# A nanobody against 7-cyano-7-deazaguanine reductase

The target was 7-cyano-7-deazaguanine reductase from *Vulcanisaeta*, or possibly one domain of it.

Target sequence: MIKSIVAKPVDRVELETGFTAICPIDGSVDNYSLRIMYRPRCSSDECTYVELSSLREFLDSFRNKAVYHEDVLNEIMNEIIEAANPSELTIILISEYKGIKYVIERKLNMPDY

Starting nanobody (VHH) sequence: DVQLVESGGGLVQAGGSLRLSCAASGFTFSKYNMYWGRQAPGKGREWVSDINRKGDFPYYASSVKGRFTISRDNAKNTLYLQMNNLKPEDTALYYCVKFVFDGVDYRPVWGQGTQVTVSS

Backbone model:
Amino acid sequence: MIKSIVAKPVDRVELETGFTAICPIDGSVDNYSLRIMYRPRCSSDECTYVELSSLREFLDSFRNKAVYHEDVLNEIMNEIIEAANPSELTIILISEYKGIKYVIERKLNMPDY
Amino acid sequence: DVQLVESGGGLVQAGGSLRLSCAASGFTFSKYNMYWGRQAPGKGREWVSDINRKGDFPYYASSVKGRFTISRDNAKNTLYLQMNNLKPEDTALYYCVKFVFDGVDYRPVWGQGTQVTVSS
Repeated sequence: MIKSIVAKPVDRVELETGFTAICPIDGSVDNYSLRIMYRPRCSSDECTYVELSSLREFLDSFRNKAVYHEDVLNEIMNEIIEAANPSELTIILISEYKGIKYVIERKLNMPDY
Repeated sequence: DVQLVESGGGLVQAGGSLRLSCAASGFTFSKYNMYWGRQAPGKGREWVSDINRKGDFPYYASSVKGRFTISRDNAKNTLYLQMNNLKPEDTALYYCVKFVFDGVDYRPVWGQGTQVTVSS
């Protein structure tokens, strides 16, 4: 479970990293590149942010897990939202399957009540 | 199925206090941020307060900051709103809210609400 930290405001956070999972179709290793971009949500002069060590652990939990690209993107999306409650979030997931580069992107603004 | 059941509302005089509770079921409560909203007569819904899943970073609407305190007990799957120094303008139906991802956006799920009426 991704944890949060509290720190001073910045306008935007960008995170770039990678992880592996298993292709459900043929059992091969999928190597993912991941870009996370979010606007932190703030109260007064403090904001909540993704804690990086727990993000690393969460991403590493996909090793040896058979998942489709779209499912892993949505799972990461959900964990970031619940950890940091960002006002804006964009996630880009990049992989390659049999020479075909696969780039998928989700954007989310937090909805009104 | 997500289920949210609010309680603790009632009639109270201005300056008084109430503590609202929301019993949650149908999901792993400790994994999700939780929200309070309210709807005054003839008005749209308004965000009141929310708290992160750990329970240590609350947010408040300016109209209630300093008077209301949100908290949660993850062992009891319960969300709370302590409302102090109540004013007639706090009169509203108060809702516990969880967002659900529908594959496109997060969308709110509300409980039935609990009525708070503050007399002058």

Numbering runs sequentially along each chain and follows no antibody convention. The target site included an acidic helical stretch from Asn74 to Ala84, followed by Asn85. Around it lay the N-terminus, a loop and strand from Arg41 to Thr48, and a largely hydrophobic C-terminal segment.

All structures and shifts in binding described here were computed, and none was measured. Each mutant was compared with the working design, the best up to that point.

## 1. Y106V

Replacing Tyr106 of CDR3 with valine left predicted affinity about the same. The tyrosine had hydrogen-bonded to target Asn78 and lain against Ile81 and Leu108. Valine kept Leu108 and reached target Pro111, while the binder's Phe101 gained contacts with target Met77, Asn78 and Leu108, perhaps compensating for the missing ring. The change was not kept.

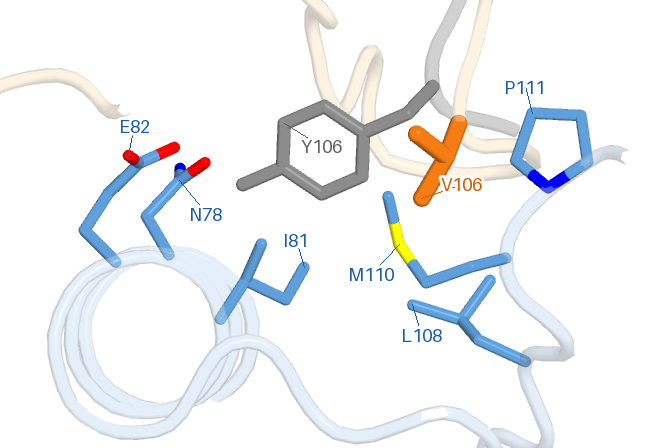
Y106V, with the old side chain gray, the new one orange and target residues, including Asn78, Leu108 and Pro111, blue. In every panel, a dashed line is a polar contact in that particular model; only those that persist from model to model count as bonds in the text.

## 2. R53N

Predicted affinity was far lower with asparagine in place of Arg53 in CDR2. Arginine had formed a salt bridge with target Glu79, hydrogen-bonded to the backbone of Ile2 and rested against Met1 and Glu82. The mutant could not be placed reliably, but a short, neutral amide would be unlikely to link the acidic helix to the N-terminus.

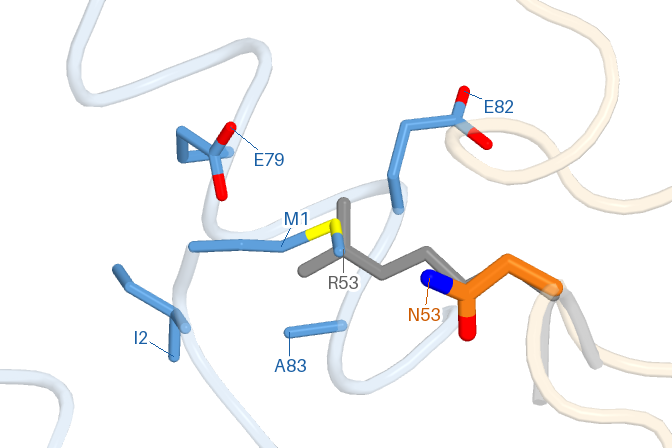
R53N laid onto the earlier design's pose, near target Met1, Ile2, Glu79 and Glu82.

## 3. K31V

Valine at CDR1 position 31 made no appreciable difference to predicted affinity. Lysine had only grazed target Met1 and Glu82, whereas valine settled against Met1. That gain may have been offset elsewhere, since binder Arg53 lost its salt bridge and Tyr106 its hydrogen bond. Lysine stayed.

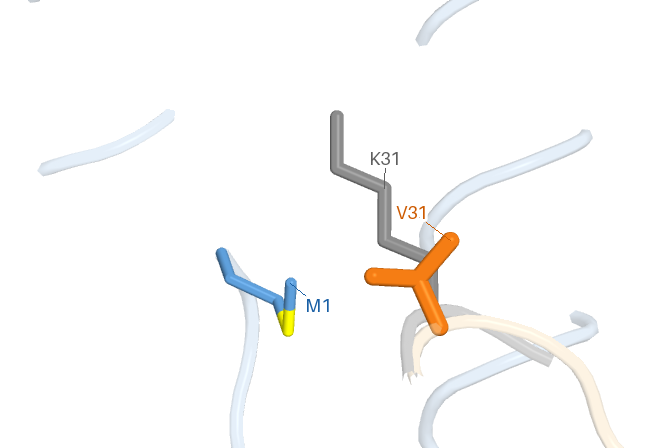
K31V beside target Met1.

## 4. Y59E

Changing Tyr59 of CDR2 to glutamate lowered predicted affinity. The tyrosine had lain along target Arg41, Cys42 and Ser43, with hydrogen bonds to Thr48 and the Arg41 backbone. A carboxylate might in principle pair with Arg41, but the mutant's binding geometry was too uncertain to show what it did.

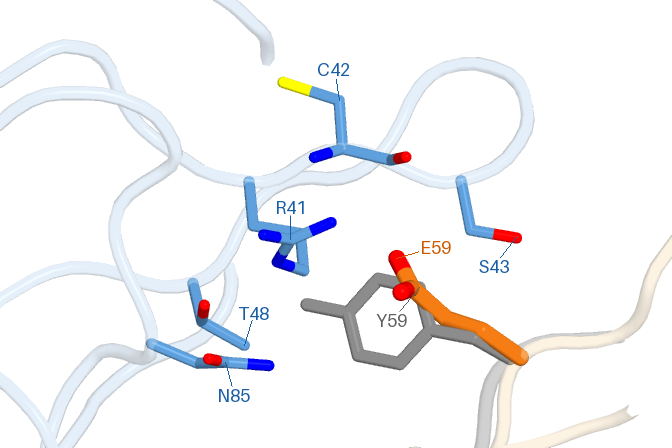
Y59E with target Arg41, Cys42, Ser43 and Thr48.

## 5. Y32Q

The mutant with glutamine for Tyr32 in CDR1 had lower predicted affinity. The aromatic ring had pressed against target Glu82, which glutamine scarcely reached. A broad, rigid ring probably covered the glutamate's carbon chain better than a flexible amide could.

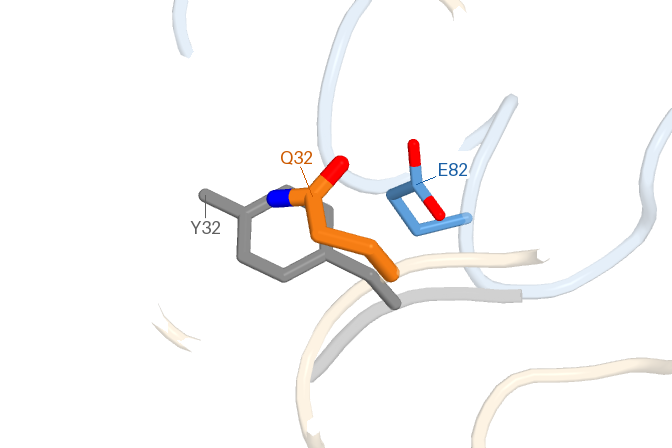
Y32Q next to target Glu82.

## 6. R53G

Reducing the binder's Arg53 to glycine made predicted affinity much lower. No dependable model of the complex emerged. Glycine has no side chain to offer target Met1, Ile2, Glu79 or Glu82, and the result, like that for asparagine, suggested a need for arginine's reach and charge.

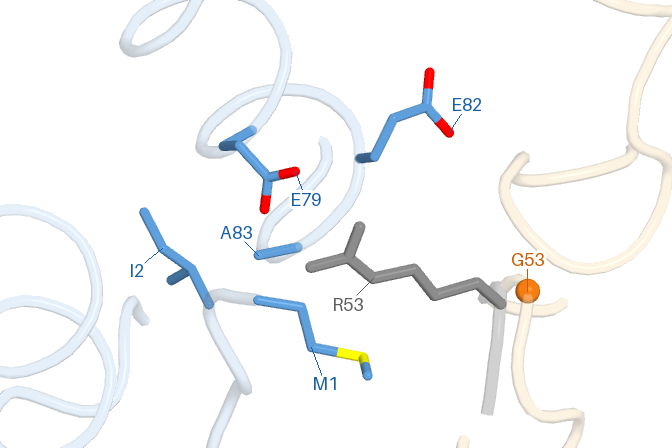
R53G among target Met1, Ile2, Glu79 and Glu82.

## 7. N33R

With arginine replacing Asn33 of CDR1, predicted affinity fell steeply. Asparagine had sat against target Glu82 and bonded to it through its own backbone. The mutant's placement was unresolved, so the cause was uncertain. With the main chain so close to the target, there may have been no room for arginine, despite its complementary charge.

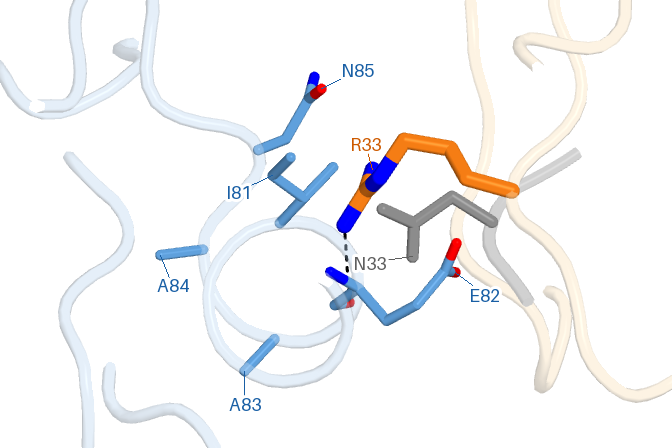
N33R alongside target residues Ile81 to Asn85.

## 8. N52M

Methionine in place of Asn52 in CDR2 gave far higher predicted affinity, and this mutant became the working design. Asparagine had made no lasting contact with the target. Methionine reached its Thr48, Ala83, Ala84 and Asn85, plausibly burying small nonpolar groups that had gone unused.

Nearby, binder Trp47 met target Pro111, while binder Asp50 and the Ser49 backbone engaged target Tyr113. These gains apparently outweighed the loss of hydrogen bonds from Tyr59 to target Thr48 and from Tyr106 to target Asn78.

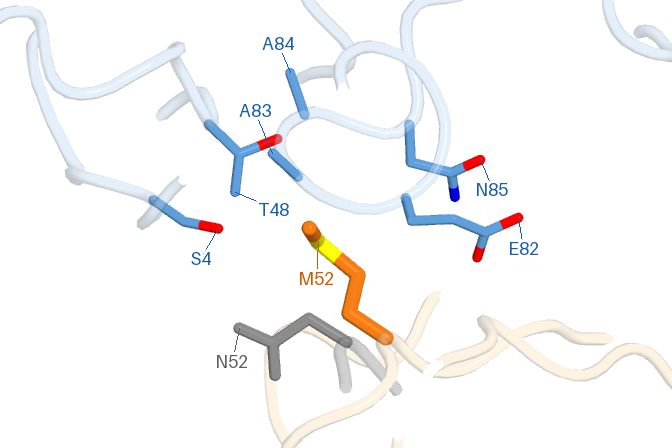
N52M with target Thr48, Ala83, Ala84 and Asn85.

## 9. Y59T

In the Met52 working design, threonine at CDR2 position 59 lowered predicted affinity. Tyrosine had contacted target Arg41, Ser43 and Tyr113, but threonine only brushed Ser43. Hydrogen bonds from binder Ser49 to target Tyr113 and from binder Asp50 to target Asn85 also disappeared. New packing by the binder's Tyr35, Phe57 and Phe99 seemed insufficient in this setting, and the mutant was set aside.

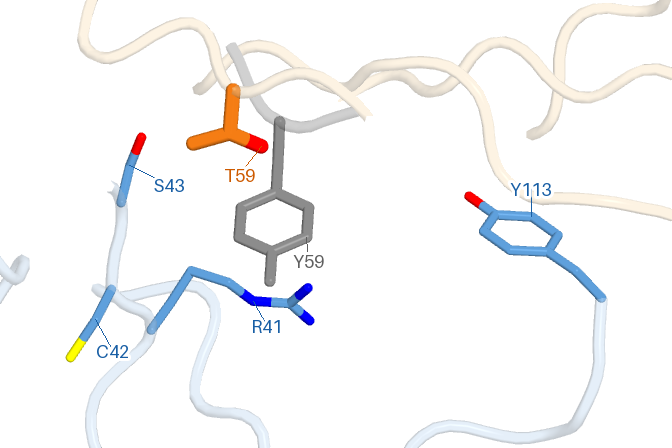
Y59T near target Arg41, Ser43 and Tyr113.

## 10. P58T

Predicted affinity rose when Pro58 of CDR2 became threonine, and the change was carried forward. Proline had no persistent target contact, and threonine made only a glancing one with Ser43. Its neighbours gained more: Phe57 met target Ser43, and Tyr59 contacted target Asn85 and recovered its bond to Thr48. Releasing proline's backbone constraint may have let this stretch sit closer.

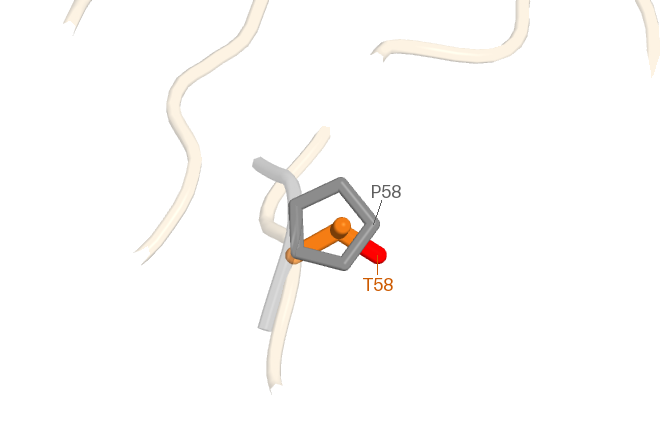
P58T, with no target residue near enough to be drawn.

## 11. R53V

Valine at the binder's position 53 brought a large drop in predicted affinity. Arginine's salt bridge to target Glu79 and its hold on Met1 and Ile2 gave way to a marginal touch on Glu82. Binder Asn33 also lost its hydrogen bonds to that glutamate. A new salt bridge between binder Asp105 and target Arg106 did not make up the difference, again pointing to the value of a long, positive side chain here.

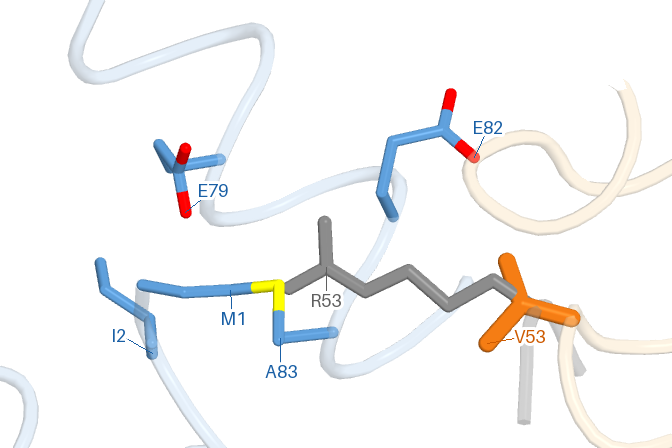
R53V with target Met1, Ile2, Glu79 and Glu82.

## 12. M52W

Enlarging the binder's Met52 to tryptophan made predicted affinity far lower. Methionine had contacted target Thr48, Ala83 and Asn85. Tryptophan touched Arg41, Thr48, Ala84 and Asn85 and bonded to the Ala83 backbone, so its own contacts did not explain the result. However, binder Asn33 lost a bond to target Glu82, and Phe57 parted from target Ser43 and Glu46. The rigid indole may have displaced neighbours that flexible methionine accommodated.

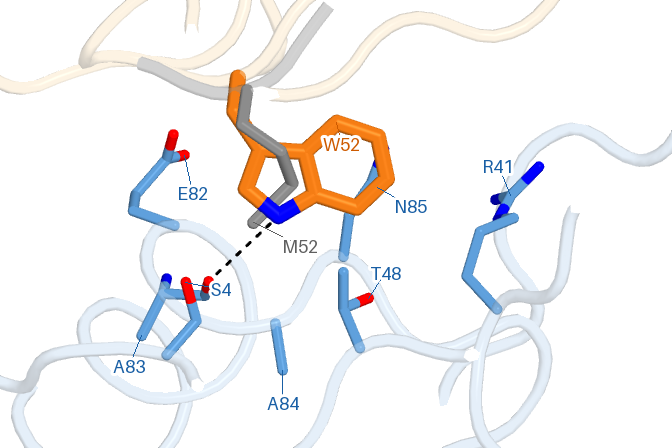
M52W amid target Arg41, Thr48, Ala83, Ala84 and Asn85.

## 13. D50V

Predicted affinity was much lower after Asp50 of CDR2 was changed to valine. The aspartate had formed a salt bridge with target Arg41 and hydrogen bonds with Asn85 and Tyr113. Valine retained only packing against Tyr113, and the adjacent binder Ser49 lost its backbone bond to that residue. A nonpolar side chain probably left this polar cluster unsatisfied.

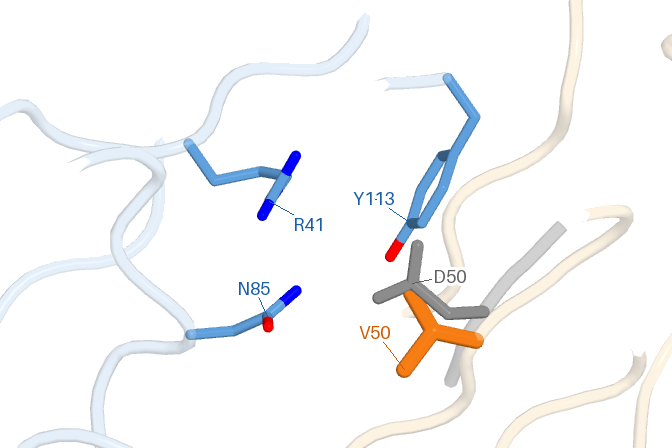
D50V facing target Arg41, Asn85 and Tyr113.

## 14. Y106E

Glutamate for Tyr106 in CDR3 sharply lowered predicted affinity. In this working design, tyrosine lay against target Ile81, Leu108 and Met110 and hydrogen-bonded to Glu82. Glutamate kept only Leu108 and put a negative charge close to Glu82. Since valine had been tolerated in the starting design, repulsion and a charge in hydrophobic surroundings were likelier causes than loss of the ring alone.

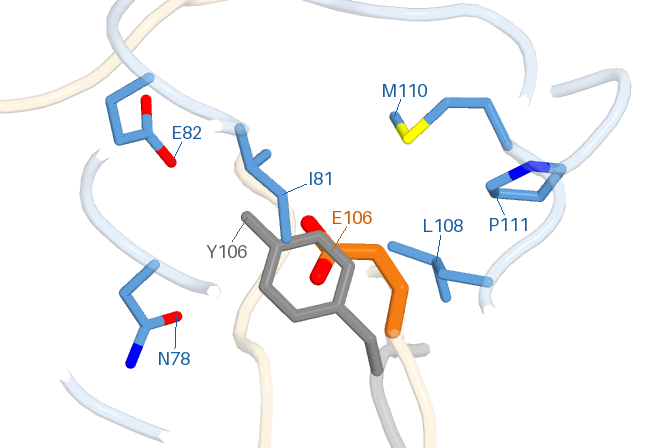
Y106E with target Ile81, Glu82, Leu108 and Met110.

## 15. Y59H

Histidine at the binder's position 59 gave lower predicted affinity than tyrosine. The smaller ring preserved contacts with target Arg41, Cys42 and Tyr113, but lost Asn85 and the hydrogen bond to Thr48. Gains farther away, between binder Lys31 and target Met1 and between binder Asp105 and target Arg106, apparently did not compensate.

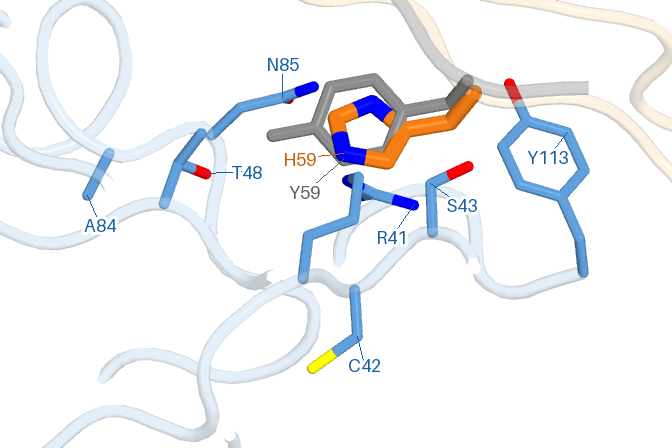
Y59H near target Arg41, Cys42, Thr48, Asn85 and Tyr113.

## 16. Y59T

Threonine replaced the binder's Tyr59 again, now beside Thr58, and predicted affinity was higher. This mutant became the working design. Threonine gave up target Cys42, Asn85 and the Thr48 bond, but stayed against Arg41 and Tyr113, as it had not in mutant 9. Elsewhere, binder Phe57 reached target Arg41, Asn33 met target Asn85, and Arg53 bonded to the backbone of target Glu82.

The two Y59T mutants differed only at position 58, so that residue decided the direction of the effect. Without proline, the backbone may have been free to bring the shorter side chain up to the target.

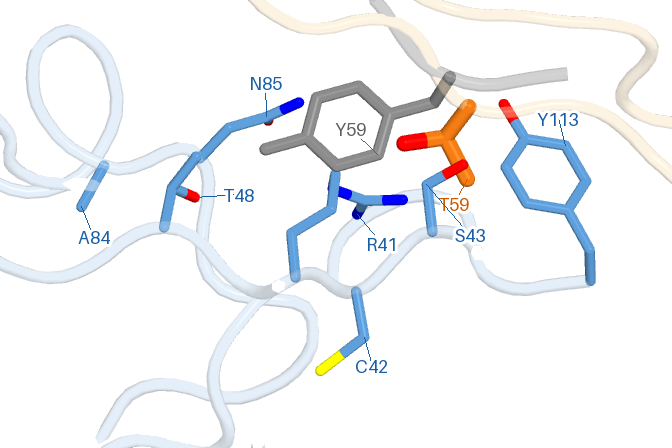
Y59T with target Arg41, Cys42, Thr48, Asn85 and Tyr113.

## 17. F99R

Exchanging Phe99 of CDR3 for arginine left predicted affinity far lower. The phenyl ring had rested on target Met110 and Pro111. Arginine kept only Met110, and binder Tyr35 also lost touch with target Pro111. This nonpolar patch presumably offered little to repay stripping water from a charged group.

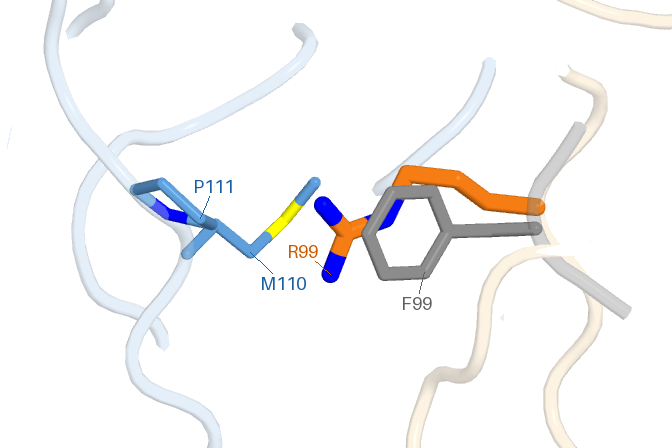
F99R beside target Met110 and Pro111.

## 18. F57S

Predicted affinity declined with serine in place of Phe57 in CDR2. Phenylalanine had spread across target Val6, Arg41 to Ser43, and Glu46 to Thr48. Serine offered just a hydrogen bond to Thr48, probably a poor exchange for so much buried surface, and binder Asn33 and Met52 lost contacts too. Phenylalanine was retained.

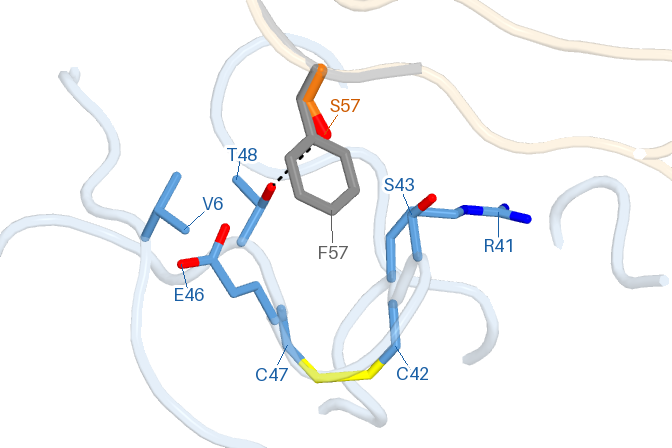
F57S with target Val6, Arg41, Ser43, Glu46 and Thr48.

## The resulting design and what the target favored

The best design was mutant 16, which carried N52M, P58T and Y59T, all in CDR2. Its predicted affinity was far higher than that of the start, and its interface was modelled with confidence.

Final sequence: DVQLVESGGGLVQAGGSLRLSCAASGFTFSKYNMYWGRQAPGKGREWVSDIMRKGDFTTYASSVKGRFTISRDNAKNTLYLQMNNLKPEDTALYYCVKFVFDGVDYRPVWGQGTQVTVSS

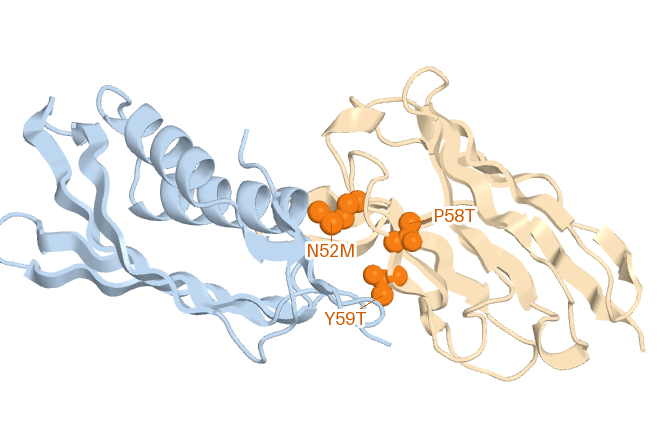
The whole final complex, with the target pale blue, the binder pale orange and the side chains changed by N52M, P58T and Y59T as orange spheres.

The predictions favored a CDR2 that combined polar anchors with well-fitted hydrophobic groups. Asp50 supplied a carboxylate for target Arg41, Asn85 and Tyr113. Arg53 linked the target's N-terminus to its acidic helix, although in the final model it did so through packing and bonds to the backbone, without the Glu79 salt bridge. Position 52 did best with flexible, nonpolar methionine, and position 57 with an aromatic ring. Threonine was preferred to proline at 58, and was preferred to tyrosine at 59 only once Thr58 was present.

In the other loops, the models favored a ring at binder position 32 and compact asparagine at 33, both against target Glu82. The target's hydrophobic C-terminal segment suited uncharged partners, with phenylalanine at binder position 99 and tyrosine at 106. Valine was tolerated at 106 and at 31 in the starting design.

The changes to avoid, by these predictions, were shortening Arg53, removing the Asp50 carboxylate, stripping the rings from 32 or 57, placing very bulky residues at 33 or 52, and introducing arginine at 99 or glutamate at 106. Glutamate and histidine at 59 were also disfavored where they were tried, though any choice there is best judged together with position 58.